Researcher: What surface does this nanobody cover on its target, an NlpC/P60 family protein from Veillonellaceae? Here are the starting sequences.

Target: MRGVTKLLGTPFETMKCWQLVREVYKANGRILPDYPDIVIKGDKAYMEGQEPLRRINEPVEGCICAYALHSDEIDHVGIYLGENKIFHSKIGTGACIEKFSRYLPRLKGMYI

Nanobody binder: EVQLVESGGGLVQAGGSLRLSCVASGITLSGRFMAWYRQPPGNERDWVATIARHSTDYADSVKGRFTVSRDNAKNTLYLQMNSLEPEDTATYYCWDFQARIWGQGTLVTVSS

Co-folded model of the target and the binder:
Amino acid sequence: MRGVTKLLGTPFETMKCWQLVREVYKANGRILPDYPDIVIKGDKAYMEGQEPLRRINEPVEGCICAYALHSDEIDHVGIYLGENKIFHSKIGTGACIEKFSRYLPRLKGMYI
Amino acid sequence: EVQLVESGGGLVQAGGSLRLSCVASGITLSGRFMAWYRQPPGNERDWVATIARHSTDYADSVKGRFTVSRDNAKNTLYLQMNSLEPEDTATYYCWDFQARIWGQGTLVTVSS
């Protein structure tokens, strides 16, 4: 995934989780909506003006991972980089790479 | 109803081997994203291994000693554990991403 290295350490206050995903996707040739109403219906995630993201059942590099970190509702996102790595923006640390396995029990869906 | 049932735990001397089984019902294991976790006494659940359709991955502490596999005909996930160390003492759980369920666990005790 292009653009990851230059974004490392970006403060959370400057670039929150969805904005980080958008910047990486932009660097890789895909423009995502600035602040979509994401509607999950069956195996699809819908965003206005976009082809729906398809739910996948195993991680693929570049897929969007959706988490319920702090409640039972989806409240966080990141990008799977392969090799047990998740790229996400978190409070305090900002944009960072962590072990994908760390958050697996909180993972609600993966989309591409 | 989906269920996962672990078995094969027990007491083993350091340097020994065990094979854990996780038998599934209500789902077909073939190609599914699944994992083994372990919970050492008094500690948090730790990731051990992941199996997907085309890949496996392991925690650094078990690489080269543990092998995850599945037998689709028996609908069973395996964890082959070799060269066991006292630090491997834990309750071992299998986990399925799609169903988001855990098994009941099987206790492994490694004596020195």
């Amino acid at each position: 995934m292009r653009g990851v290295t230059k974004l490392l350490g970006t403060p959370f206050e400057t670039m929150k989780c969805w904005q980080l995903v958008r910047e990486v996707y932009k660097a890789n040739g895909r423009i995502l909506p600035d602040y979509p109403d994401i509607v999950i219906k069956g195996d699809k995630a819908y965003m206005e003006g976009q082809e729906p993201l398809r739910r996948i059942n195993e991680p693929v590099e570049g897929c969007i991972c959706a988490y319920a970190l702090h409640s039972d509702e989806i409240d966080h996102v990141g990008i799977y980089l392969g090799e047990n790595k998740i790229f996400h923006s978190k409070i305090g640390t900002g944009a960072c790479i962590e072990k994908f396995s760390r958050y697996l029990p909180r993972l609600k869906g993966m989309y591409i | 109803e989906v269920q996962l049932v672990e078995s094969g735990g027990g007491l083993v001397q350091a340097g020994g081997s065990l094979r854990l089984s996780c038998v599934a019902s209500g789902i077909t294991l073939s190609g599914r994203f699944m994992a083994w976790y372990r919970q050492p006494p008094g500690n948090e659940r730790d990731w051990v291994a992941t199996i997907a359709r085309h890949s496996t991955d392991y925690a650094d502490s078990v690489k080269g000693r543990f092998t995850v596999s599945r037998d689709n005909a028996k609908n069973t996930l395996y964890l082959q554990m070799n060269s066991l160390e006292p630090e491997d003492t834990a309750t071992y759980y299998c986990w399925d991403f799609q169903a988001r369920i855990w098994g009941q666990g099987t206790l492994v005790t490694v004596s020195s």

Modeller: It covers a largely hydrophobic patch, with target F100, S101, L104 and P105 in helical structure, E58, P59, N84 and L107 in loops, and K108 on a strand. The binder meets it with all three CDR loops and with framework residues Y37, W47 and W102. Numbering is sequential along each chain, not an antibody scheme. Every structure and binding effect here comes from computation rather than measurement. Each round is compared with the reference, the best design so far.

Researcher: What would you anticipate from F97G in the binder's CDR3?

Modeller: A decline in predicted binding. F97 rests against target L107 and M110, whereas the glycine variant has no reliable placement. Glycine removes the side chain and loosens the backbone, and either could cost the fit.

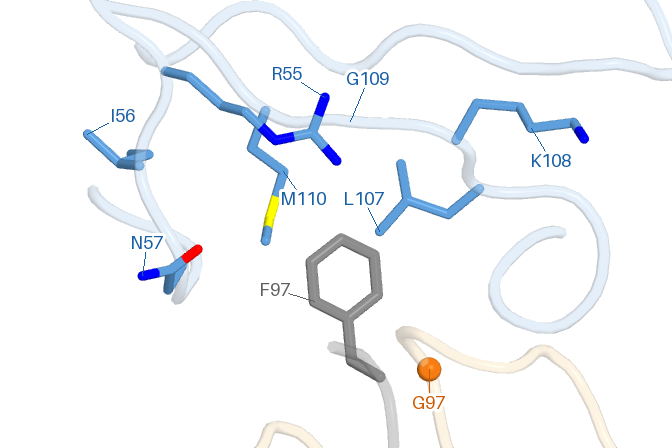
F97G near target L107 and M110, with the old side chain gray, the new residue orange and target residues blue. In every panel, a dashed line is a polar contact in that particular model; the text follows the consensus of the predictions, so the two can differ.

Researcher: Would you keep or drop F97P at the same position?

Modeller: Drop it; predicted binding suffers. The binding geometry is again uncertain. Proline is nonpolar, but it probably cannot reach L107 and M110 as the aromatic ring does, and it constrains the loop.

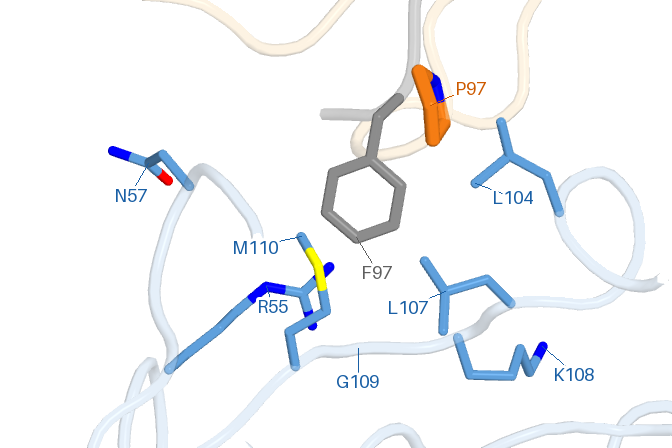
F97P with target L104, L107 and M110.

Researcher: Does R100M, also in CDR3, strengthen or weaken the grip?

Modeller: It is predicted to weaken it. Binder R100 sits near the like charges of target R55 and K108, but it also lies against K108 and hydrogen-bonds to its backbone. The methionine variant finds no dependable pose, so losing that bond may outweigh any relief from repulsion here.

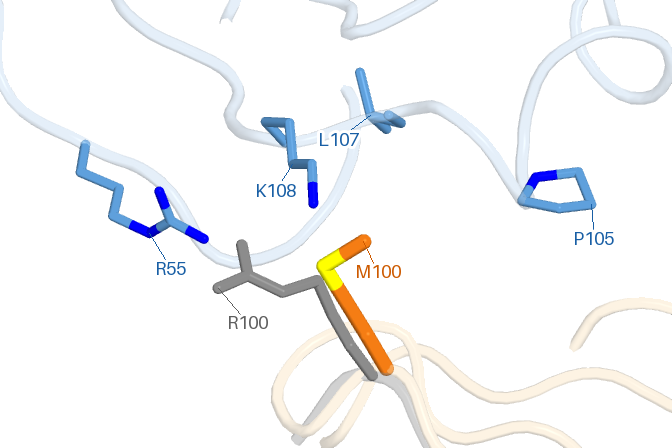
R100M laid onto the earlier design's pose, beside target R55 and K108.

Researcher: What do you expect from L29I in CDR1?

Modeller: An improvement in predicted binding, so it enters the reference. Neither residue touches the target consistently, and the contacts don't explain the gain. The branched isoleucine might shape the loop differently.

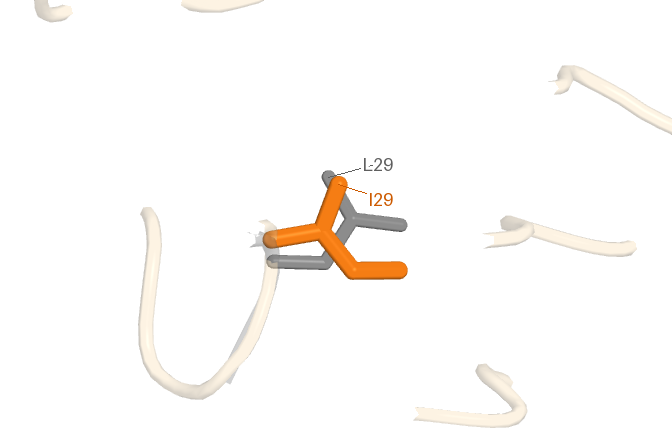
L29I, with no target residue close enough to be drawn.

Researcher: Is R53Q in CDR2 one to keep or drop?

Modeller: Keep it; modelled binding improves, and it joins L29I in the reference. Both residues hydrogen-bond to target E58 through their own backbone. Arginine shows no salt bridge to that glutamate, so its charge appears dispensable, though the unchanged contact leaves the gain unexplained.

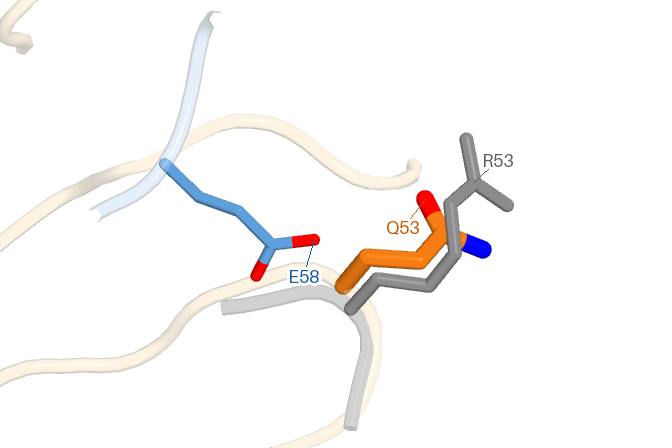
R53Q beside target E58.

Researcher: How does F97V affect the grip?

Modeller: It weakens it sharply in the prediction. In this reference F97 spans target L107, K108 and M110, and the valine variant cannot be placed with confidence. The shorter side chain presumably falls short of that surface with the binder seated as it is.

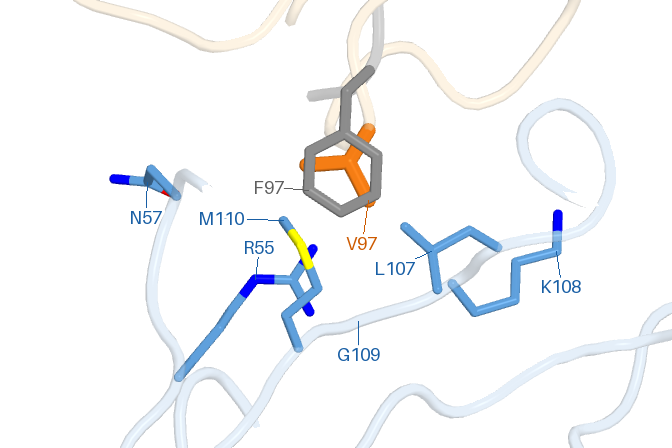
F97V near target L107, K108 and M110.

Researcher: What outcome would you anticipate for W95F in CDR3?

Modeller: A large predicted decline. W95 covers target L104 and P105, and with phenylalanine no trustworthy pose emerges. Among its present neighbours, the smaller ring may leave a gap over the helix.

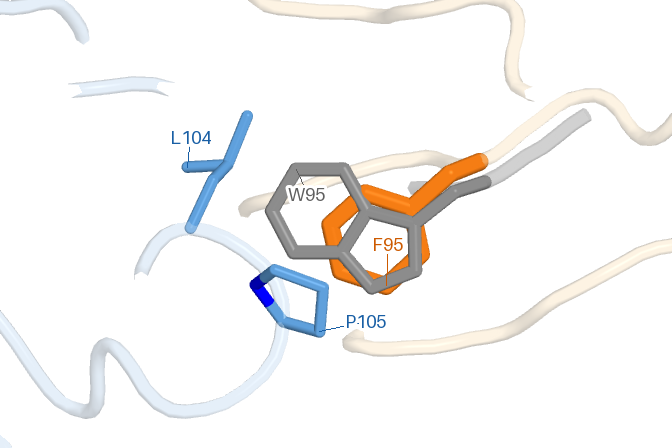
W95F with target L104 and P105.

Researcher: Keep or drop D57S in CDR2?

Modeller: Either way; computed binding hardly shifts, and the reference retains D57. The aspartate only grazes target E83 and N84, while serine makes no lasting contact. Removing a negative charge near E83 might seem useful, but this position is probably too peripheral to matter much.

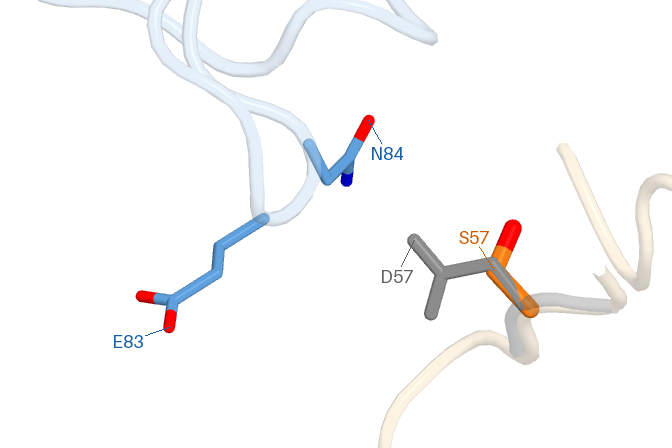
D57S near target E83 and N84.

Researcher: Do A52G in CDR2 and W95F and R100S in CDR3 together strengthen or weaken the grip?

Modeller: They are predicted to strengthen it, and all three enter the reference. G52 only brushes target E58, where alanine sat firmly. F95 keeps target P105 but gives up L104. S100 lightly touches target P105 and K108, with no positive charge to oppose the lysine. Meanwhile binder F33 gains contact with E58 and loses M110, and binder F97 loses K108.

Researcher: How does that square with W95F alone?

Modeller: Its effect depends on its neighbours. Three smaller residues may let the binder settle differently, with less repulsion at K108, but no single replacement can take the credit.

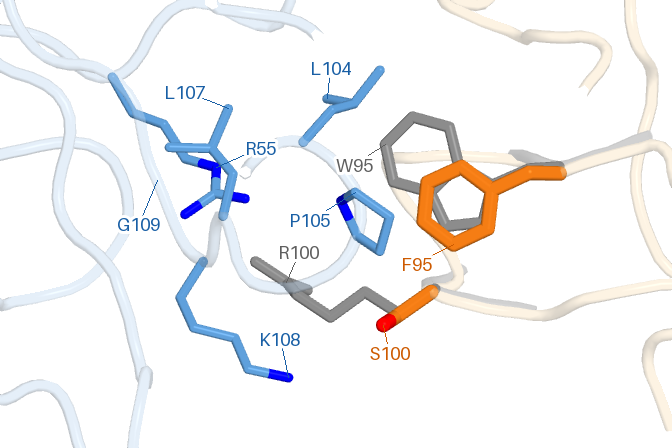
R100S and W95F with target L104, P105 and K108.

Researcher: What do you expect from F33N in CDR1, combined with D57N and S100E?

Modeller: A steep decline in predicted binding, with no settled pose. Binder F33 lies against target E58, P59, F100 and L104, a mostly nonpolar site that should suit asparagine poorly. Binder D57 and S100 make only light contacts, and any attraction between the new glutamate and target K108 fails to rescue the variant. Losing the ring is the likeliest cause, though it isn't isolated.

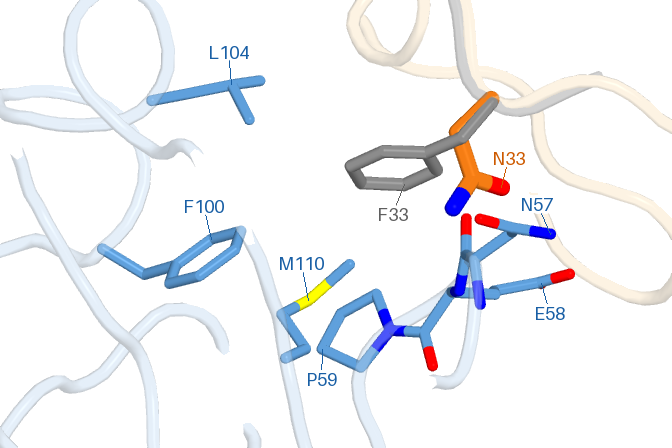
F33N laid onto the earlier design's pose, near target E58, P59, F100 and L104.

Researcher: Would you keep or drop F33M with the CDR2 replacements H54Y and D57N?

Modeller: Drop them; predicted binding suffers badly, and the placement becomes unreliable. Binder H54 only skims target E58, as binder D57 does N84, so suspicion again falls on F33. Methionine is hydrophobic but lacks a flat, rigid face. Still, this round shares D57N with the previous one, so the blame remains uncertain.

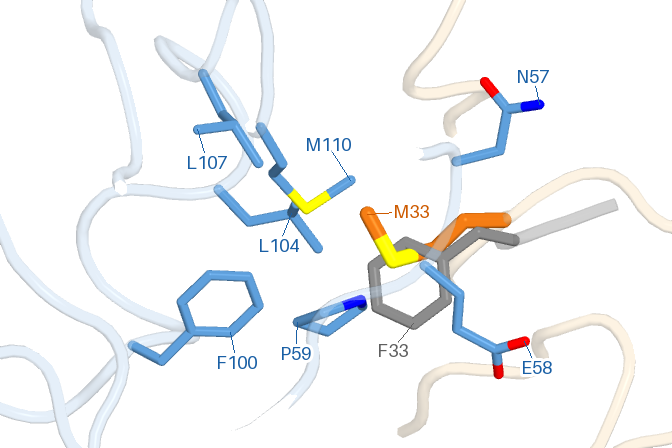
F33M with target E58, P59, F100 and L104.

Researcher: On the current reference, does F97V strengthen or weaken the grip?

Modeller: It strengthens the modelled grip and is carried forward. Here F97 touches target N57, L107 and M110, whereas valine sits against L104 and L107. This replacement fared badly before A52G, W95F and R100S arrived. One plausible reading is that valine now covers L104, which position 95 vacated when it became phenylalanine.

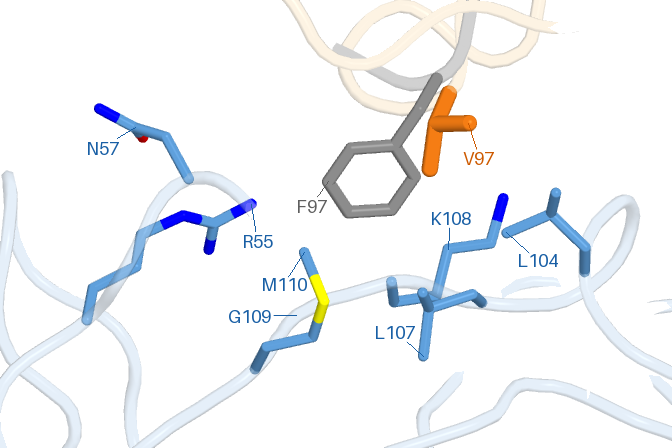
F97V with target N57, L104, L107 and M110.

Researcher: What would you anticipate from R32H in CDR1, with H54R and T56I in CDR2?

Modeller: A predicted improvement, and all three join the reference. Binder positions 32 and 56 make no regular target contact before or after. R54 keeps the bond that H54 now makes from its backbone to target E58. The new feature lies elsewhere, as binder Q98 gains a hydrogen bond to the backbone of target N57. That suggests an indirect adjustment of the loops, which can't be assigned to one replacement.

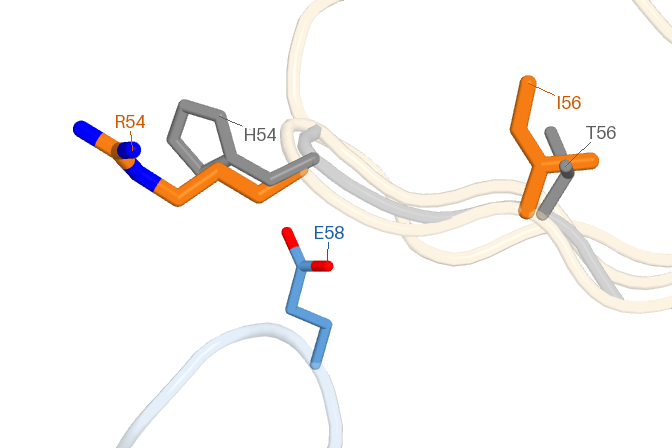
H54R and T56I near target E58.

Researcher: Keep or drop the combination of R54Y, F95L and S100N?

Modeller: Drop it; computed binding suffers. Y54 preserves the backbone bond to target E58 and adds close contact with it, and L95 still meets target P105. But N100 only grazes target P105 and K108, whereas S100 in this reference hydrogen-bonds to K108. Binder Q98 also trades its hydrogen bond to target N57 for simple contact. Those lost bonds may outweigh the extra packing.

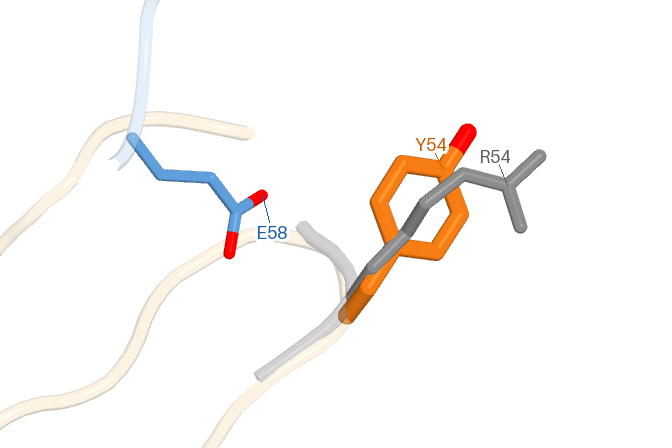
R54Y beside target E58.

Researcher: Does restoring tryptophan with F95W strengthen or weaken the grip?

Modeller: It weakens it in the prediction. Both rings rest on target P105, so tryptophan does not regain L104, and binder S100 loses its hydrogen bond to target K108. With V97 now beside L104, the larger ring may push CDR3 out of place.

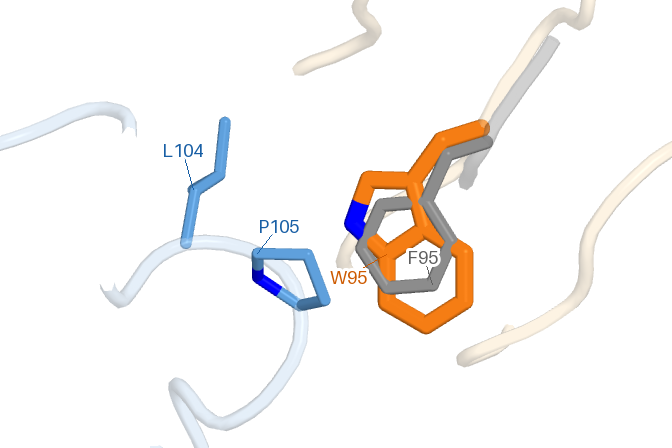
F95W with target L104 and P105.

Researcher: What do you expect from F33Y and V97I, together with S55M in CDR2?

Modeller: A large drop in predicted binding, with no credible pose. Binder S55 bonds to target E58 through both backbone and side chain, and methionine cannot replace the hydroxyl. Tyrosine adds a polar group where F33 meets target P59, F100 and L104, and isoleucine adds bulk where V97 meets L104. Any of these could be responsible.

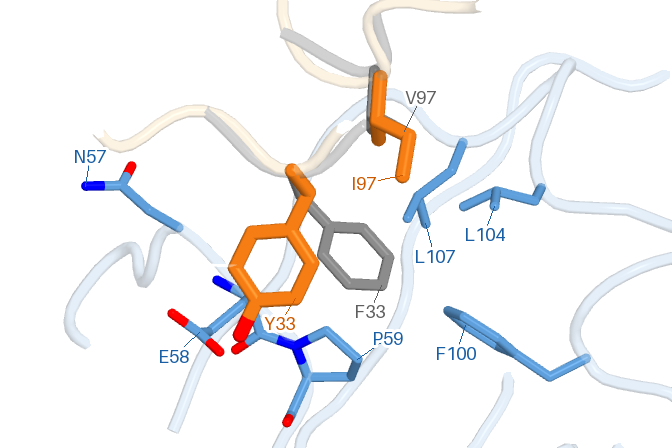
F33Y and V97I laid onto the earlier design's pose, near target E58, P59, F100 and L104.

Researcher: Would you keep or drop F33L on its own?

Modeller: Drop it; predicted binding suffers. Leucine retains target P59 and F100 but loses E58 and L104. Because this replacement stands alone, it is the clearest evidence that the site favors the reach of the phenylalanine ring as well as its hydrophobicity.

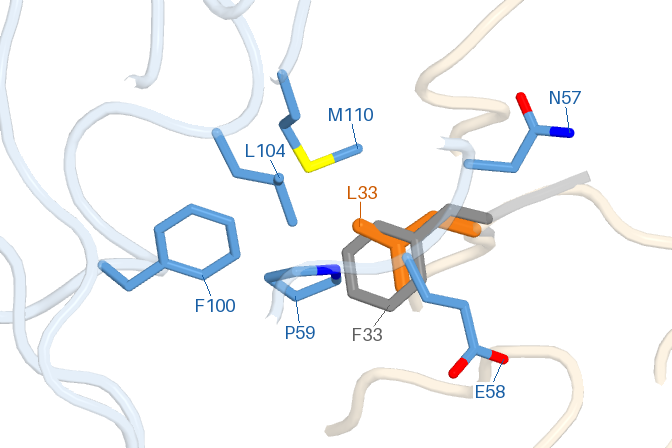
F33L with target E58, P59, F100 and L104.

Researcher: Does Q53Y strengthen or weaken the grip?

Modeller: Neither; the modelled grip is essentially unchanged, and Q53 stays. Tyrosine makes the same backbone hydrogen bond to target E58, and its ring adds no contact, which probably explains the tolerance.

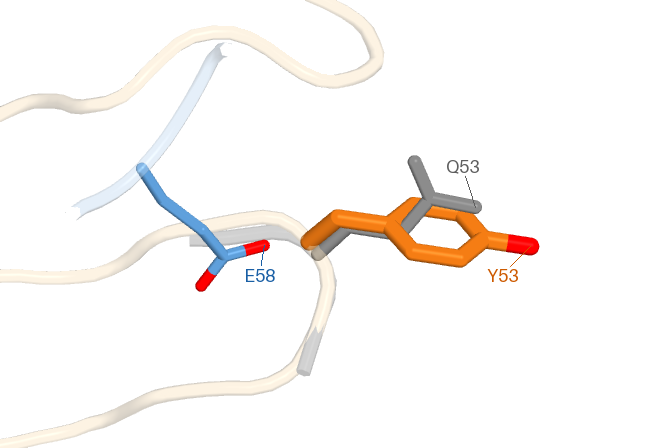
Q53Y beside target E58.

Researcher: Which design is best overall?

Modeller: The one carrying L29I, R32H, A52G, R53Q, H54R, T56I, W95F, F97V and R100S. Its predicted binding is far better than that of the start, and its interface is modelled with confidence.

Final sequence: EVQLVESGGGLVQAGGSLRLSCVASGITISGHFMAWYRQPPGNERDWVATIGQRSIDYADSVKGRFTVSRDNAKNTLYLQMNSLEPEDTATYYCFDVQASIWGQGTLVTVSS

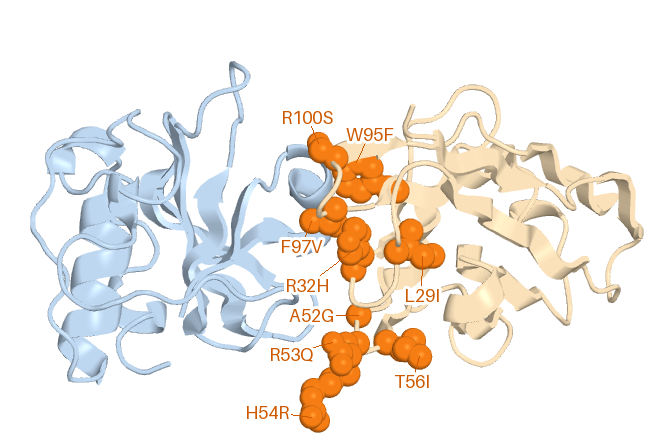
The whole final complex, with the target pale blue, the binder pale orange and side chains that differ from the start as orange spheres.

Researcher: So what does this target want from a binder?

Modeller: The predictions favor a nonpolar centre with hydrogen bonds around it. Binder F33 bridges target E58, P59, F100 and L104, while binder F95 and V97 cover P105 and L104 respectively. The framework contributes too, although it was never varied: binder Y37 and W102 lie against target P105, Y37 bonds to the backbone of target S101, and W47 meets target N84 and S101.

At the edge, target E58 takes hydrogen bonds from the backbone of binder residues 53 to 55 and from the S55 hydroxyl. Binder Q98 bonds to the backbone of target N57, and a small, neutral serine at binder position 100 bonds to target K108.

The predictions argue against replacing binder F33, against glycine or proline at 97, and against combinations that sacrifice those edge bonds. They also favor choosing side-chain sizes together, since phenylalanine at 95 and valine at 97 each fare badly alone in the early design, yet beat the larger residues once their neighbours have changed.